# Fitting an antibody to ribonuclease VapC

An arginine on a loop of ribonuclease VapC, from Actinomycetota, forms a salt bridge with the antibody Fv studied here. The rest of the site spans several helices and a loop containing adjacent prolines. All structures and outcomes below come from computation, not from laboratory measurement.

Target: MAVTNWLIDKSAYTRLVASPDAQAWVERIERGLVRMSTVTRLQIGYSFRNGPQARSESGAPPLALMPLEYLTPAAEDRAVDVQLQLADRGLHRAPAIPDLLVAAVAEMAGLTVLALDTDFDLIAQVTGQAVERLRR

Starting design: VH: EVKLQESGGGLVQPGGSLKLSCATSGFTISDYLMYWVRQTPEKRLEWVAYIYASIGFIYYPDTVKGRFTISRDNAKNTLYLQMSRLKSEDTAMYYCARMEYGGGLDYWGQGTTVTVSS VL: DIVLTQSPSSLSASLGDTITITCHASQNVRDFFSWYQQKPGNIPKLLIYKASSLQTGVPSRFSGSGSGTGFTLTISSLQPEDIATYYCQQIGITSLTFGGGTKLEIK

In silico complex, binder last:
Amino acid sequence: MAVTNWLIDKSAYTRLVASPDAQAWVERIERGLVRMSTVTRLQIGYSFRNGPQARSESGAPPLALMPLEYLTPAAEDRAVDVQLQLADRGLHRAPAIPDLLVAAVAEMAGLTVLALDTDFDLIAQVTGQAVERLRR
Amino acid sequence: EVKLQESGGGLVQPGGSLKLSCATSGFTISDYLMYWVRQTPEKRLEWVAYIYASIGFIYYPDTVKGRFTISRDNAKNTLYLQMSRLKSEDTAMYYCARMEYGGGLDYWGQGTTVTVSS
Amino acid sequence: DIVLTQSPSSLSASLGDTITITCHASQNVRDFFSWYQQKPGNIPKLLIYKASSLQTGVPSRFSGSGSGTGFTLTISSLQPEDIATYYCQQIGITSLTFGGGTKLEIK
């Protein structure tokens, strides 16, 4: 039986504390089951106020406990292909560009996207990939 | 120069409450993960609360959850621990501490003693 | 919760010796692992963070190693000022645990 692993999006990361399932997600993070793309890691880093905060939080749980999933040429090509398929439906401008990349990384690695952002539901209509919504 | 100073400890009866303060200087507390750690009379070290800077994670071990509340006042650069429904096993020296990059507690205060006895 | 089993609980050694203290974590904690020194009457002092990184101002005769579940603090060329209790620590999100301590005495 395969163990589910997740790729967390920024929308879920920033609201994790407020979720009624927060304790379960924290336990999964501690077990190494929740991964983060380099794209999402950079999005989180964009929000730090200054260097001391950035360094303090980057080296500490929970952020430091999420293994990175790197972009690959295959993931980048897949993101472009998904955008083209969305264009066939007139929807290529609906998802944010980071979300296309995050979804492609998750699809190529067999990871379930953990998110609040509905862009991933739209992308999954094209790809069929697993998406789990963080409960509010 | 980084400094942390705890205050507010004392003798209290079981069921009582205390509020500890940790005045800090030489750094901005909202930029760091801040902790309360206690040392029991048996010299065991136990974490009792922390506050995670940017996304608001606040955690407590089960032994104090629901009884202790960590908070901070960023304008005063001060960390607090509100303790209620105190038990004899809460008797300890209470330290505030700062997490250094990589998960180490690099600066500790001198501590404030809490004694819970009937 | 993650349990840290620190051994030995006490240790007696001679000046100039090299000693090791070990700590076993009940679950994989990667390298989120620290070591502290507490001299009698003093507050704890960070020695090692991230399993093997030496804190500023700590003599190089202290070293840390390990990852996952097994961690070691090594003190070489033991000095009189090394009389202390040593604690290991893991850093999780909901569990930050310390080992039970190792009391070091020097003969």
């Amino acid at each position: 039986m395969a163990v589910t692993n997740w790729l967390i999006d920024k929308s879920a990361y920033t609201r994790l504390v407020a979720s009624p399932d927060a304790q379960a997600w924290v336990e999964r993070i501690e077990r190494g089951l929740v991964r983060m793309s380099t794209v999402t890691r950079l999005q989180i880093g964009y929000s730090f106020r200054n260097g001391p905060q950035a360094r303090s939080e980057s080296g500490a749980p929970p952020l430091a406990l999420m293994p990175l999933e790197y972009l690959t040429p295959a993931a980048e090509d897949r993101a472009v292909d998904v955008q083209l398929q969305l264009a066939d439906r007139g929807l290529h401008r609906a998802p944010a560009i980071p979300d296309l990349l995050v979804a492609a990384v998750a699809e190529m690695a067999g990871l379930t996207v953990l998110a609040l952002d509905t862009d991933f539901d739209l992308i999954a209509q094209v790809t069929g990939q697993a998406v789990e919504r963080l409960r509010r | 120069e980084v400094k942390l100073q705890e205050s507010g400890g004392g003798l209290v009866q079981p069921g009582g409450s205390l509020k500890l303060s940790c005045a800090t200087s030489g750094f901005t507390i909202s930029d760091y993960l801040m902790y309360w750690v206690r040392q029991t009379p048996e010299k065991r070290l136990e974490w009792v609360a922390y506050i995670y800077a940017s996304i608001g994670f606040i955690y407590y071990p089960d032994t104090v959850k629901g009884r202790f509340t960590i908070s901070r006042d960023n304008a005063k650069n001060t960390l607090y621990l509100q303790m209620s429904r105190l038990k004899s096993e809460d008797t300890a020296m209470y330290y505030c501490a700062r997490m250094e990059y990589g998960g180490g507690l690099d600066y500790w205060g001198q501590g404030t003693t809490v004694t819970v006895s009937s | 919760d993650i349990v840290l089993t620190q051994s030995p609980s006490s240790l007696s050694a001679s000046l100039g010796d090299t000693i090791t203290i070990t700590c076993h974590a009940s679950q994989n904690v990667r390298d989120f692992f620290s070591w502290y020194q507490q001299k009698p009457g003093n507050i704890p002092k960070l020695l090692i963070y991230k399993a093997s990184s030496l804190q500023t101002g700590v003599p190089s005769r202290f070293s840390g190693s390990g990852s996952g579940t097994g961690f070691t603090l090594t003190i070489s060329s033991l000095q009189p000022e090394d009389i202390a209790t040593y604690y290991c620590q893991q850093i999780g999100i909901t569990s930050l645990t310390f080992g039970g301590g190792t009391k070091l005495e020097i003969k």

Antibody residues are marked VH or VL, and unmarked residues belong to the target. Numbering runs sequentially along each chain. Each candidate is made from and compared with the reference, the best design so far.

## Around Arg49

What happens with VH Ser30Gly + VH Tyr32Asp, when the serine hydrogen-bonds to Arg49 and the tyrosine rests against Pro52 and Ser56?

Result: Predicted binding is greatly reduced. No reliable pose emerges, so lost hydrogen bonding and lost ring packing are only possible explanations.

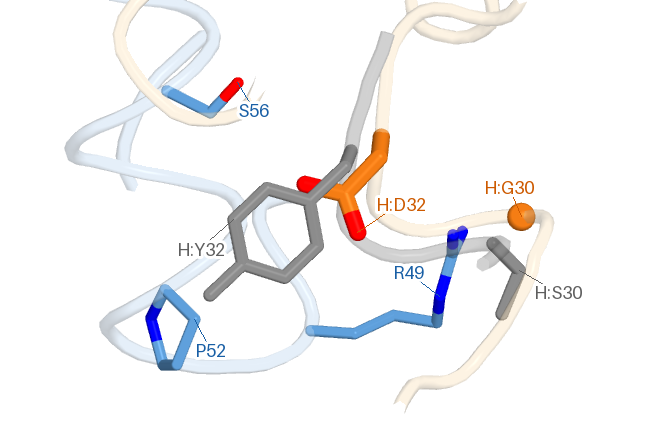
VH Ser30Gly + VH Tyr32Asp beside Arg49, Pro52 and Ser56, with old side chains gray, new ones orange and target residues blue. Each close-up shows one of several predicted models, with close polar atoms joined by dashes; a bond that most other predictions lack is treated as absent in the text.

VH Asp31 makes the salt bridge to Arg49, hydrogen-bonds to Asn50 and touches Gln53, while VL Ile91 lies against Pro61. How does VH Asp31His + VL Ile91Lys fare?

Result: The candidate is far inferior by the score and cannot be placed with confidence. Removing the acid and bringing a charge beside proline could both contribute.

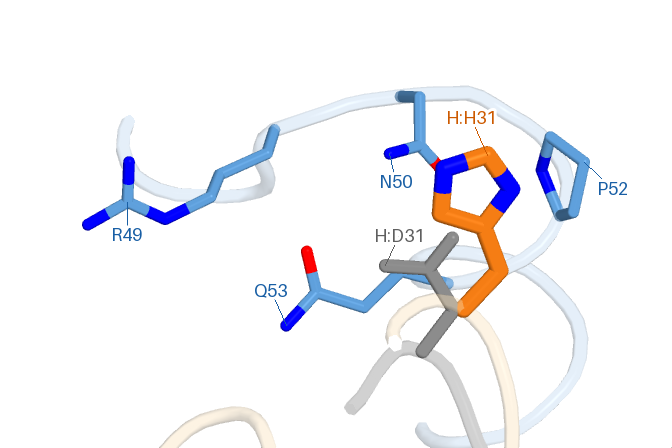
VH Asp31His near Arg49, Asn50 and Gln53.

What about VH Asp31Tyr alone, which offers Arg49, Asn50 and Gln53 a ring in place of the acid?

Result: The modelled interaction gets weaker, and the pose is uncertain. Tyrosine, like histidine, lacks the negative charge that probably suits Arg49.

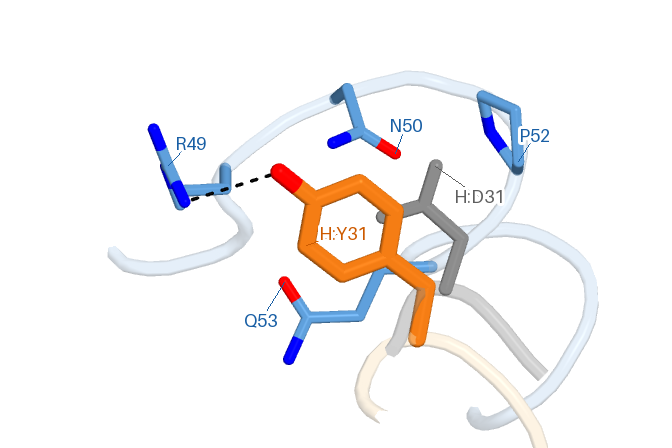
VH Asp31Tyr near Arg49, Asn50 and Gln53.

## From Glu57 through the prolines to Leu65

VL Phe32 covers Ala64 and Leu65. What does VL Phe32Lys do?

Result: It is predicted to be very harmful. There is no dependable structure, but these nonpolar neighbours would offer a charge little compensation for leaving water.

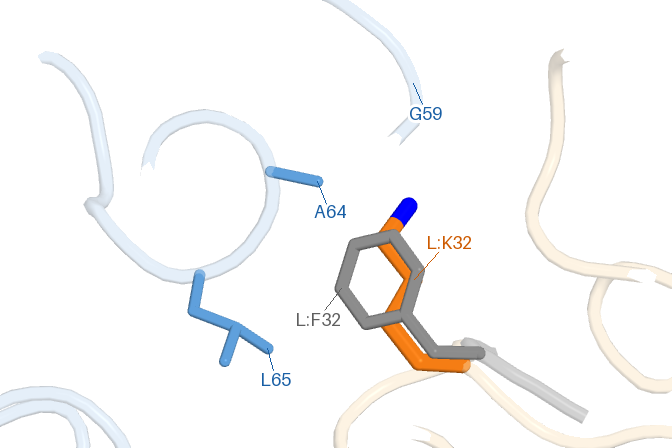
VL Phe32Lys beside Ala64 and Leu65.

How does VH Met99Arg affect a position whose long side chain meets Ala60?

Result: The modelled interaction gets much weaker, with no trustworthy pose. A bulky charged group may fit poorly against alanine's methyl group.

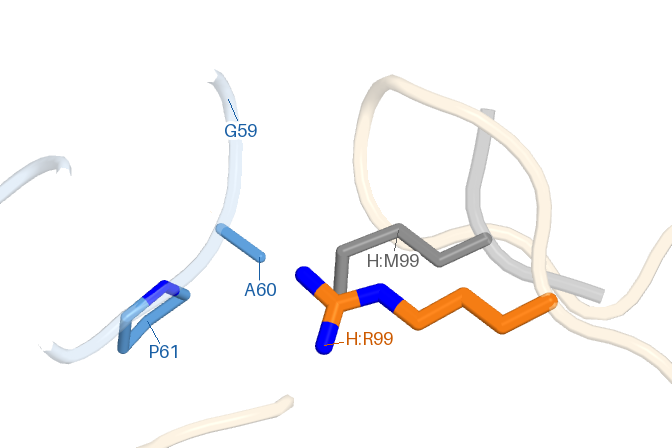
VH Met99Arg with Gly59, Ala60 and Pro61.

VH Ser54 hydrogen-bonds to Glu57 through both backbone and side chain, and VH Phe57 contacts Val17 and Pro62. What follows from VH Ser54Arg + VH Phe57Arg?

Result: Predicted binding is sharply reduced, leaving the arrangement unresolved. Any attraction to Glu57 apparently fails to offset losing the small hydroxyl, the ring or both.

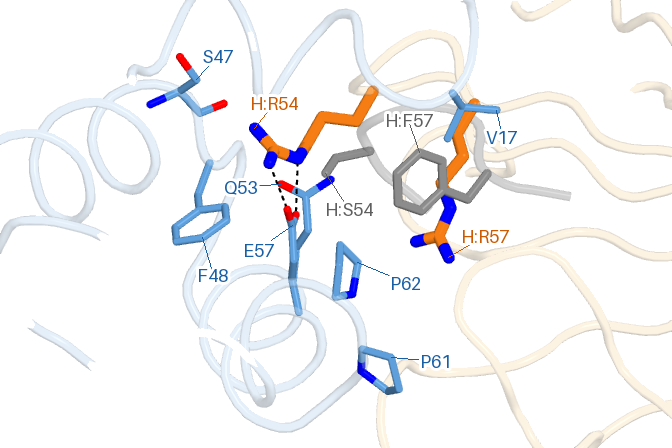
VH Ser54Arg + VH Phe57Arg near Val17, Glu57 and Pro62.

VH Ile55 touches Tyr13, and VL Ile91 touches Pro61. How does VH Ile55Leu + VL Ile91Val compare?

Result: It is superior by the score, and both edits enter the reference. The leucine reaches Glu57 and Pro62 as well as Tyr13, while the valine has no consistent contact at this stage. VH Ser54 gains a hydrogen bond to Gln53, and VH Tyr101 loses contact with Arg55. Leucine's different branching may fill the space better, though neither edit is tested alone.

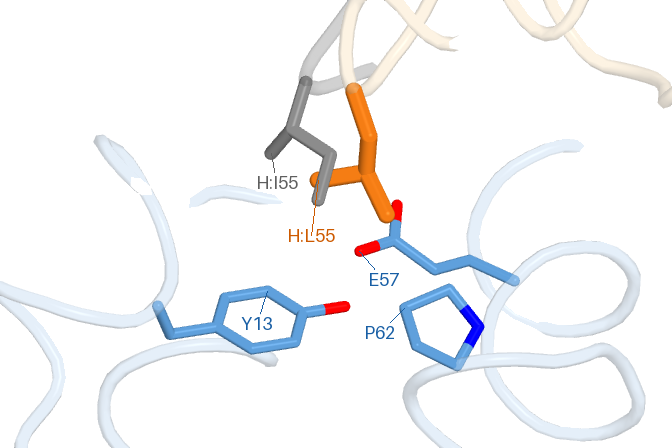
VH Ile55Leu among Tyr13, Glu57 and Pro62.

VH Tyr59 grazes Gln23 and Val26. VL Arg30 leans on Leu65 and hydrogen-bonds to the backbones of Ile29, Glu30 and Leu65. What comes of VH Tyr59Asp + VL Arg30Asn?

Result: The pair is predicted to be very harmful and yields no reliable pose. Asparagine may be too short to reach those backbone groups, but the new aspartate could also be responsible.

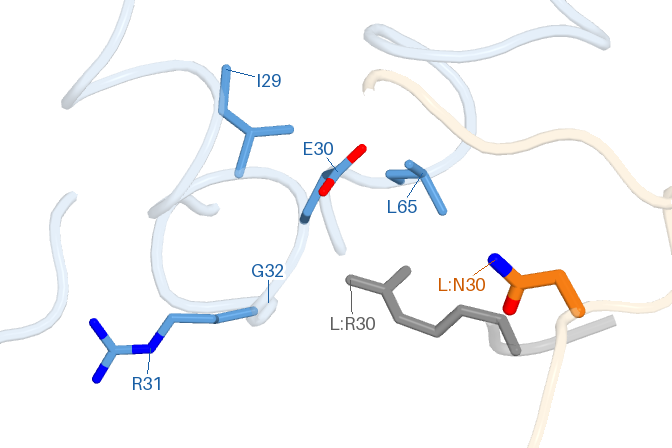
VL Arg30Asn near Ile29, Glu30 and Leu65.

What is the effect of VH Tyr52Gln, given that the tyrosine lies against Glu57 and hydrogen-bonds to it?

Result: Predicted binding is improved, and the edit is kept. Glutamine retains the hydrogen bond and touches Pro62. VH Ala53 and the VH Ser54 backbone engage Glu57, and VH Ser30 gains a bond to Arg49, although VH Ser54 releases Gln53 and VH Phe57 leaves Pro62. A slimmer side chain may let the loop settle around Glu57.

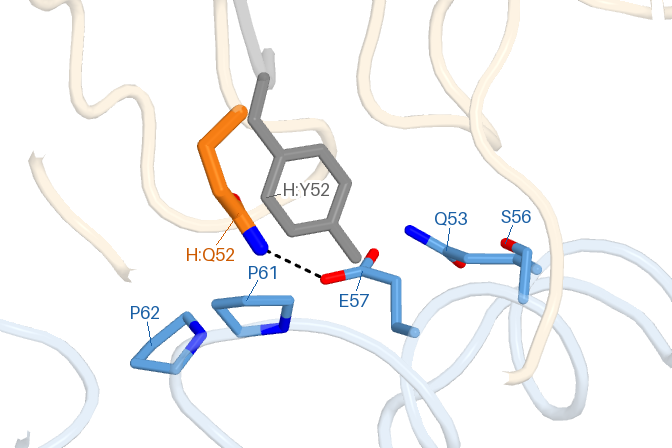
VH Tyr52Gln with Glu57, Pro61 and Pro62.

And VL Phe32Leu, which exchanges the ring over Ala64 and Leu65 for a branched chain?

Result: The modelled interaction gets stronger, making this the reference. Leucine keeps both contacts and adds Pro61, whose backbone now hydrogen-bonds to VH Gln52. Taken with the lysine candidate, this suggests a need for nonpolar packing, with no ring required.

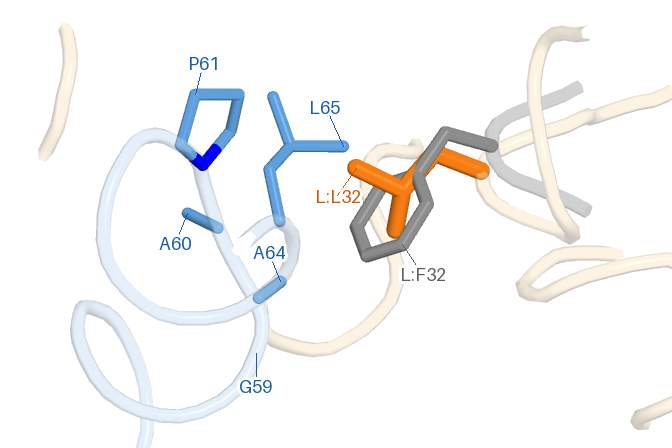
VL Phe32Leu beside Pro61, Ala64 and Leu65.

## The flanking helices and Gly59

VL Thr94 hydrogen-bonds to Glu30 through its backbone and hydroxyl. What does VL Thr94Ser bring?

Result: Predicted binding is essentially unchanged, and the reference keeps threonine. Serine makes the same bonds, so the methyl group seems dispensable.

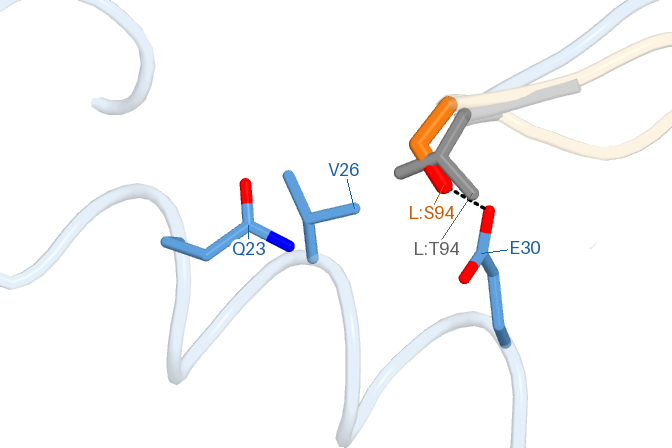
VL Thr94Ser near Gln23, Val26 and Glu30.

VH Tyr32 now rests on Ser56, and VH Phe57 on Leu16, Val17 and Val26. How does VH Tyr32Met + VH Phe57Tyr perform?

Result: It is far inferior by the score. Methionine still meets Ser56, while the new tyrosine keeps Val17 but trades Leu16 and Val26 for Pro62. VH Gln52 loses both prolines, and a backbone hydrogen bond to Ser56 passes from VH Asp31 to VH Met99. The added hydroxyl may suit the nonpolar patch poorly, but either edit could drive the loss.

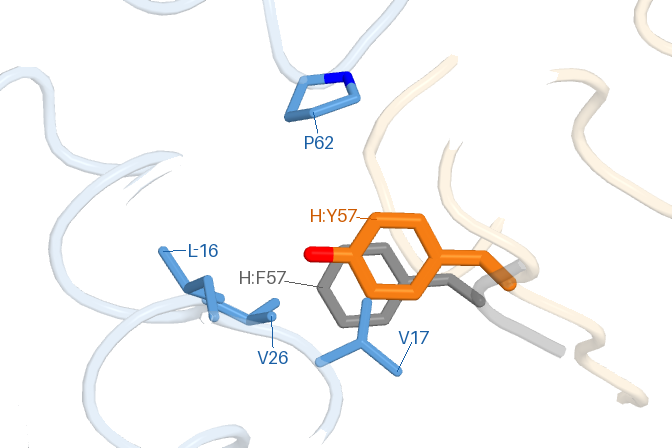
VH Phe57Tyr among Leu16, Val17, Val26 and Pro62.

VH Gly103 shares a backbone-to-backbone hydrogen bond with Gly59. What happens with VH Gly103Asn?

Result: The modelled interaction gets much weaker. Asparagine only brushes Gly59, and VH Tyr101 loses Ser58 and Gly59. The close backbone approach probably depends on glycine's small size or flexibility.

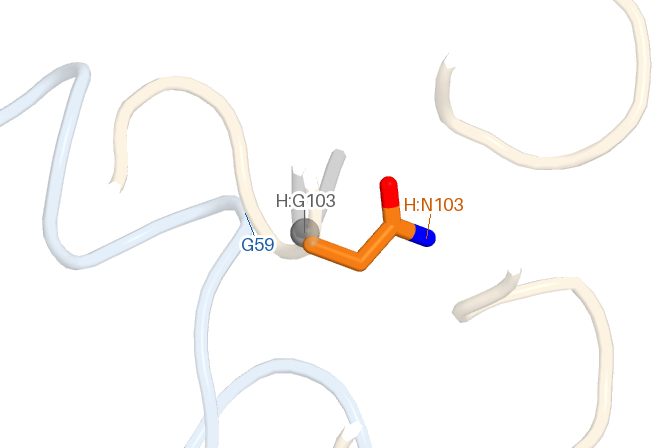
VH Gly103Asn beside Gly59.

VH Ala53 touches Glu57, and VH Tyr101 lies along Arg55, Ser58 and Gly59. Where does VH Ala53Ile + VH Tyr101Arg lead?

Result: Predicted binding is reduced. The isoleucine adds Gln53 and VH Asp31 adds Pro52, but the arginine sits close to Arg55, and VH Gln52 loses Pro61 and Pro62. Repulsion between positive charges is plausible, though the isoleucine's share is unknown.

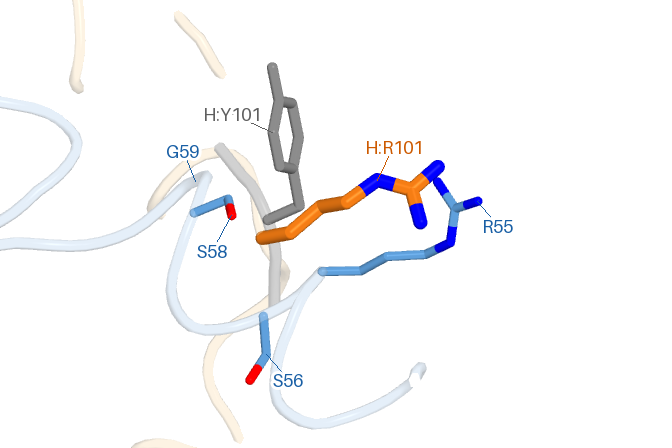
VH Tyr101Arg near Arg55, Ser58 and Gly59.

VH Tyr59 now hydrogen-bonds to Gln23. How does VH Tyr59Arg fare?

Result: It is predicted to be harmless but offers no clear gain, so the reference stands. Arginine skims Val26, VL Thr94 gains packing against Glu30, and VH Phe57 loses Leu16 and Val26. The contacts do not readily explain why this costs so little.

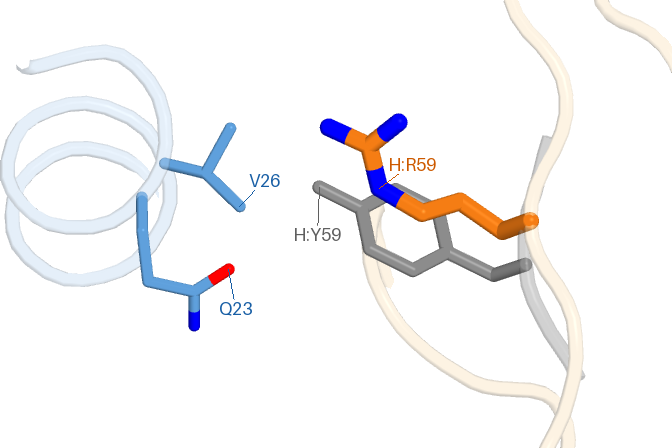
VH Tyr59Arg beside Gln23 and Val26.

What does VH Tyr32Leu do on its own, replacing the ring against Ser56?

Result: The candidate is inferior by the score. Leucine scarcely reaches Ser56, whose backbone hydrogen-bond partner again switches from VH Asp31 to VH Met99, and VH Gln52 loses its bond to Pro61. Every candidate lacking this tyrosine fares worse, suggesting that it helps seat the surrounding loops.

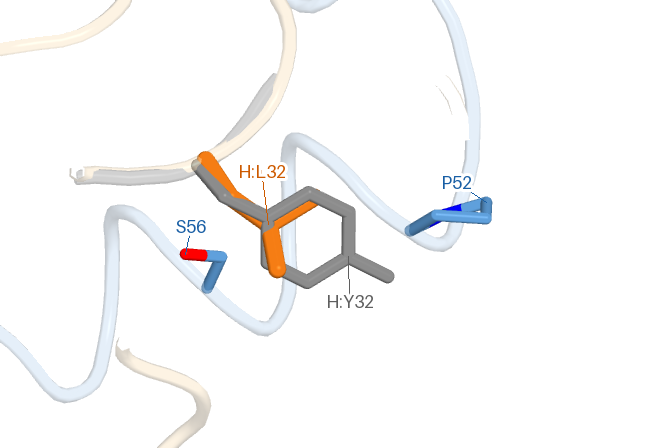
VH Tyr32Leu near Pro52 and Ser56.

## The whole interface

The best design carries VH Tyr52Gln + VH Ile55Leu + VL Phe32Leu + VL Ile91Val. Its predicted binding is greatly improved over the start, and its interface is modelled with confidence.

Final design: VH: EVKLQESGGGLVQPGGSLKLSCATSGFTISDYLMYWVRQTPEKRLEWVAYIQASLGFIYYPDTVKGRFTISRDNAKNTLYLQMSRLKSEDTAMYYCARMEYGGGLDYWGQGTTVTVSS VL: DIVLTQSPSSLSASLGDTITITCHASQNVRDLFSWYQQKPGNIPKLLIYKASSLQTGVPSRFSGSGSGTGFTLTISSLQPEDIATYYCQQVGITSLTFGGGTKLEIK

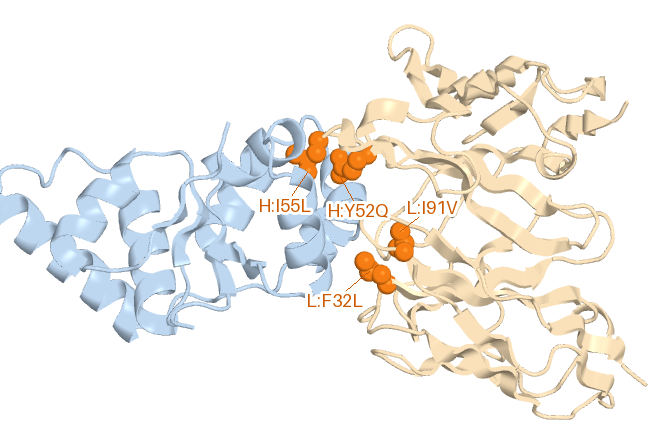
The final complex, with the target pale blue, the binder pale orange and the changed side chains as orange spheres.

Around Ala60, the prolines and Leu65, the predictions favor nonpolar side chains: leucine at VL 32, methionine at VH 99 and, tested only together, leucine at VH 55 and valine at VL 91. Every candidate placing lysine or arginine at one of these positions fares much worse.

Charged target residues appear to want matched partners: VH Asp31 for Arg49, VH Gln52 and VH Ser54 for Glu57, and threonine or serine at VL 94 for Glu30. The predictions also favor keeping VH Tyr32 against Ser56 and VH Gly103 against Gly59. Paired edits give less direct support for VH Phe57, VH Tyr101 and VL Arg30, while VH 59 tolerates arginine. Overall, they favor avoiding charges on the nonpolar surface, a positive group beside Arg55, and added bulk where the backbones meet.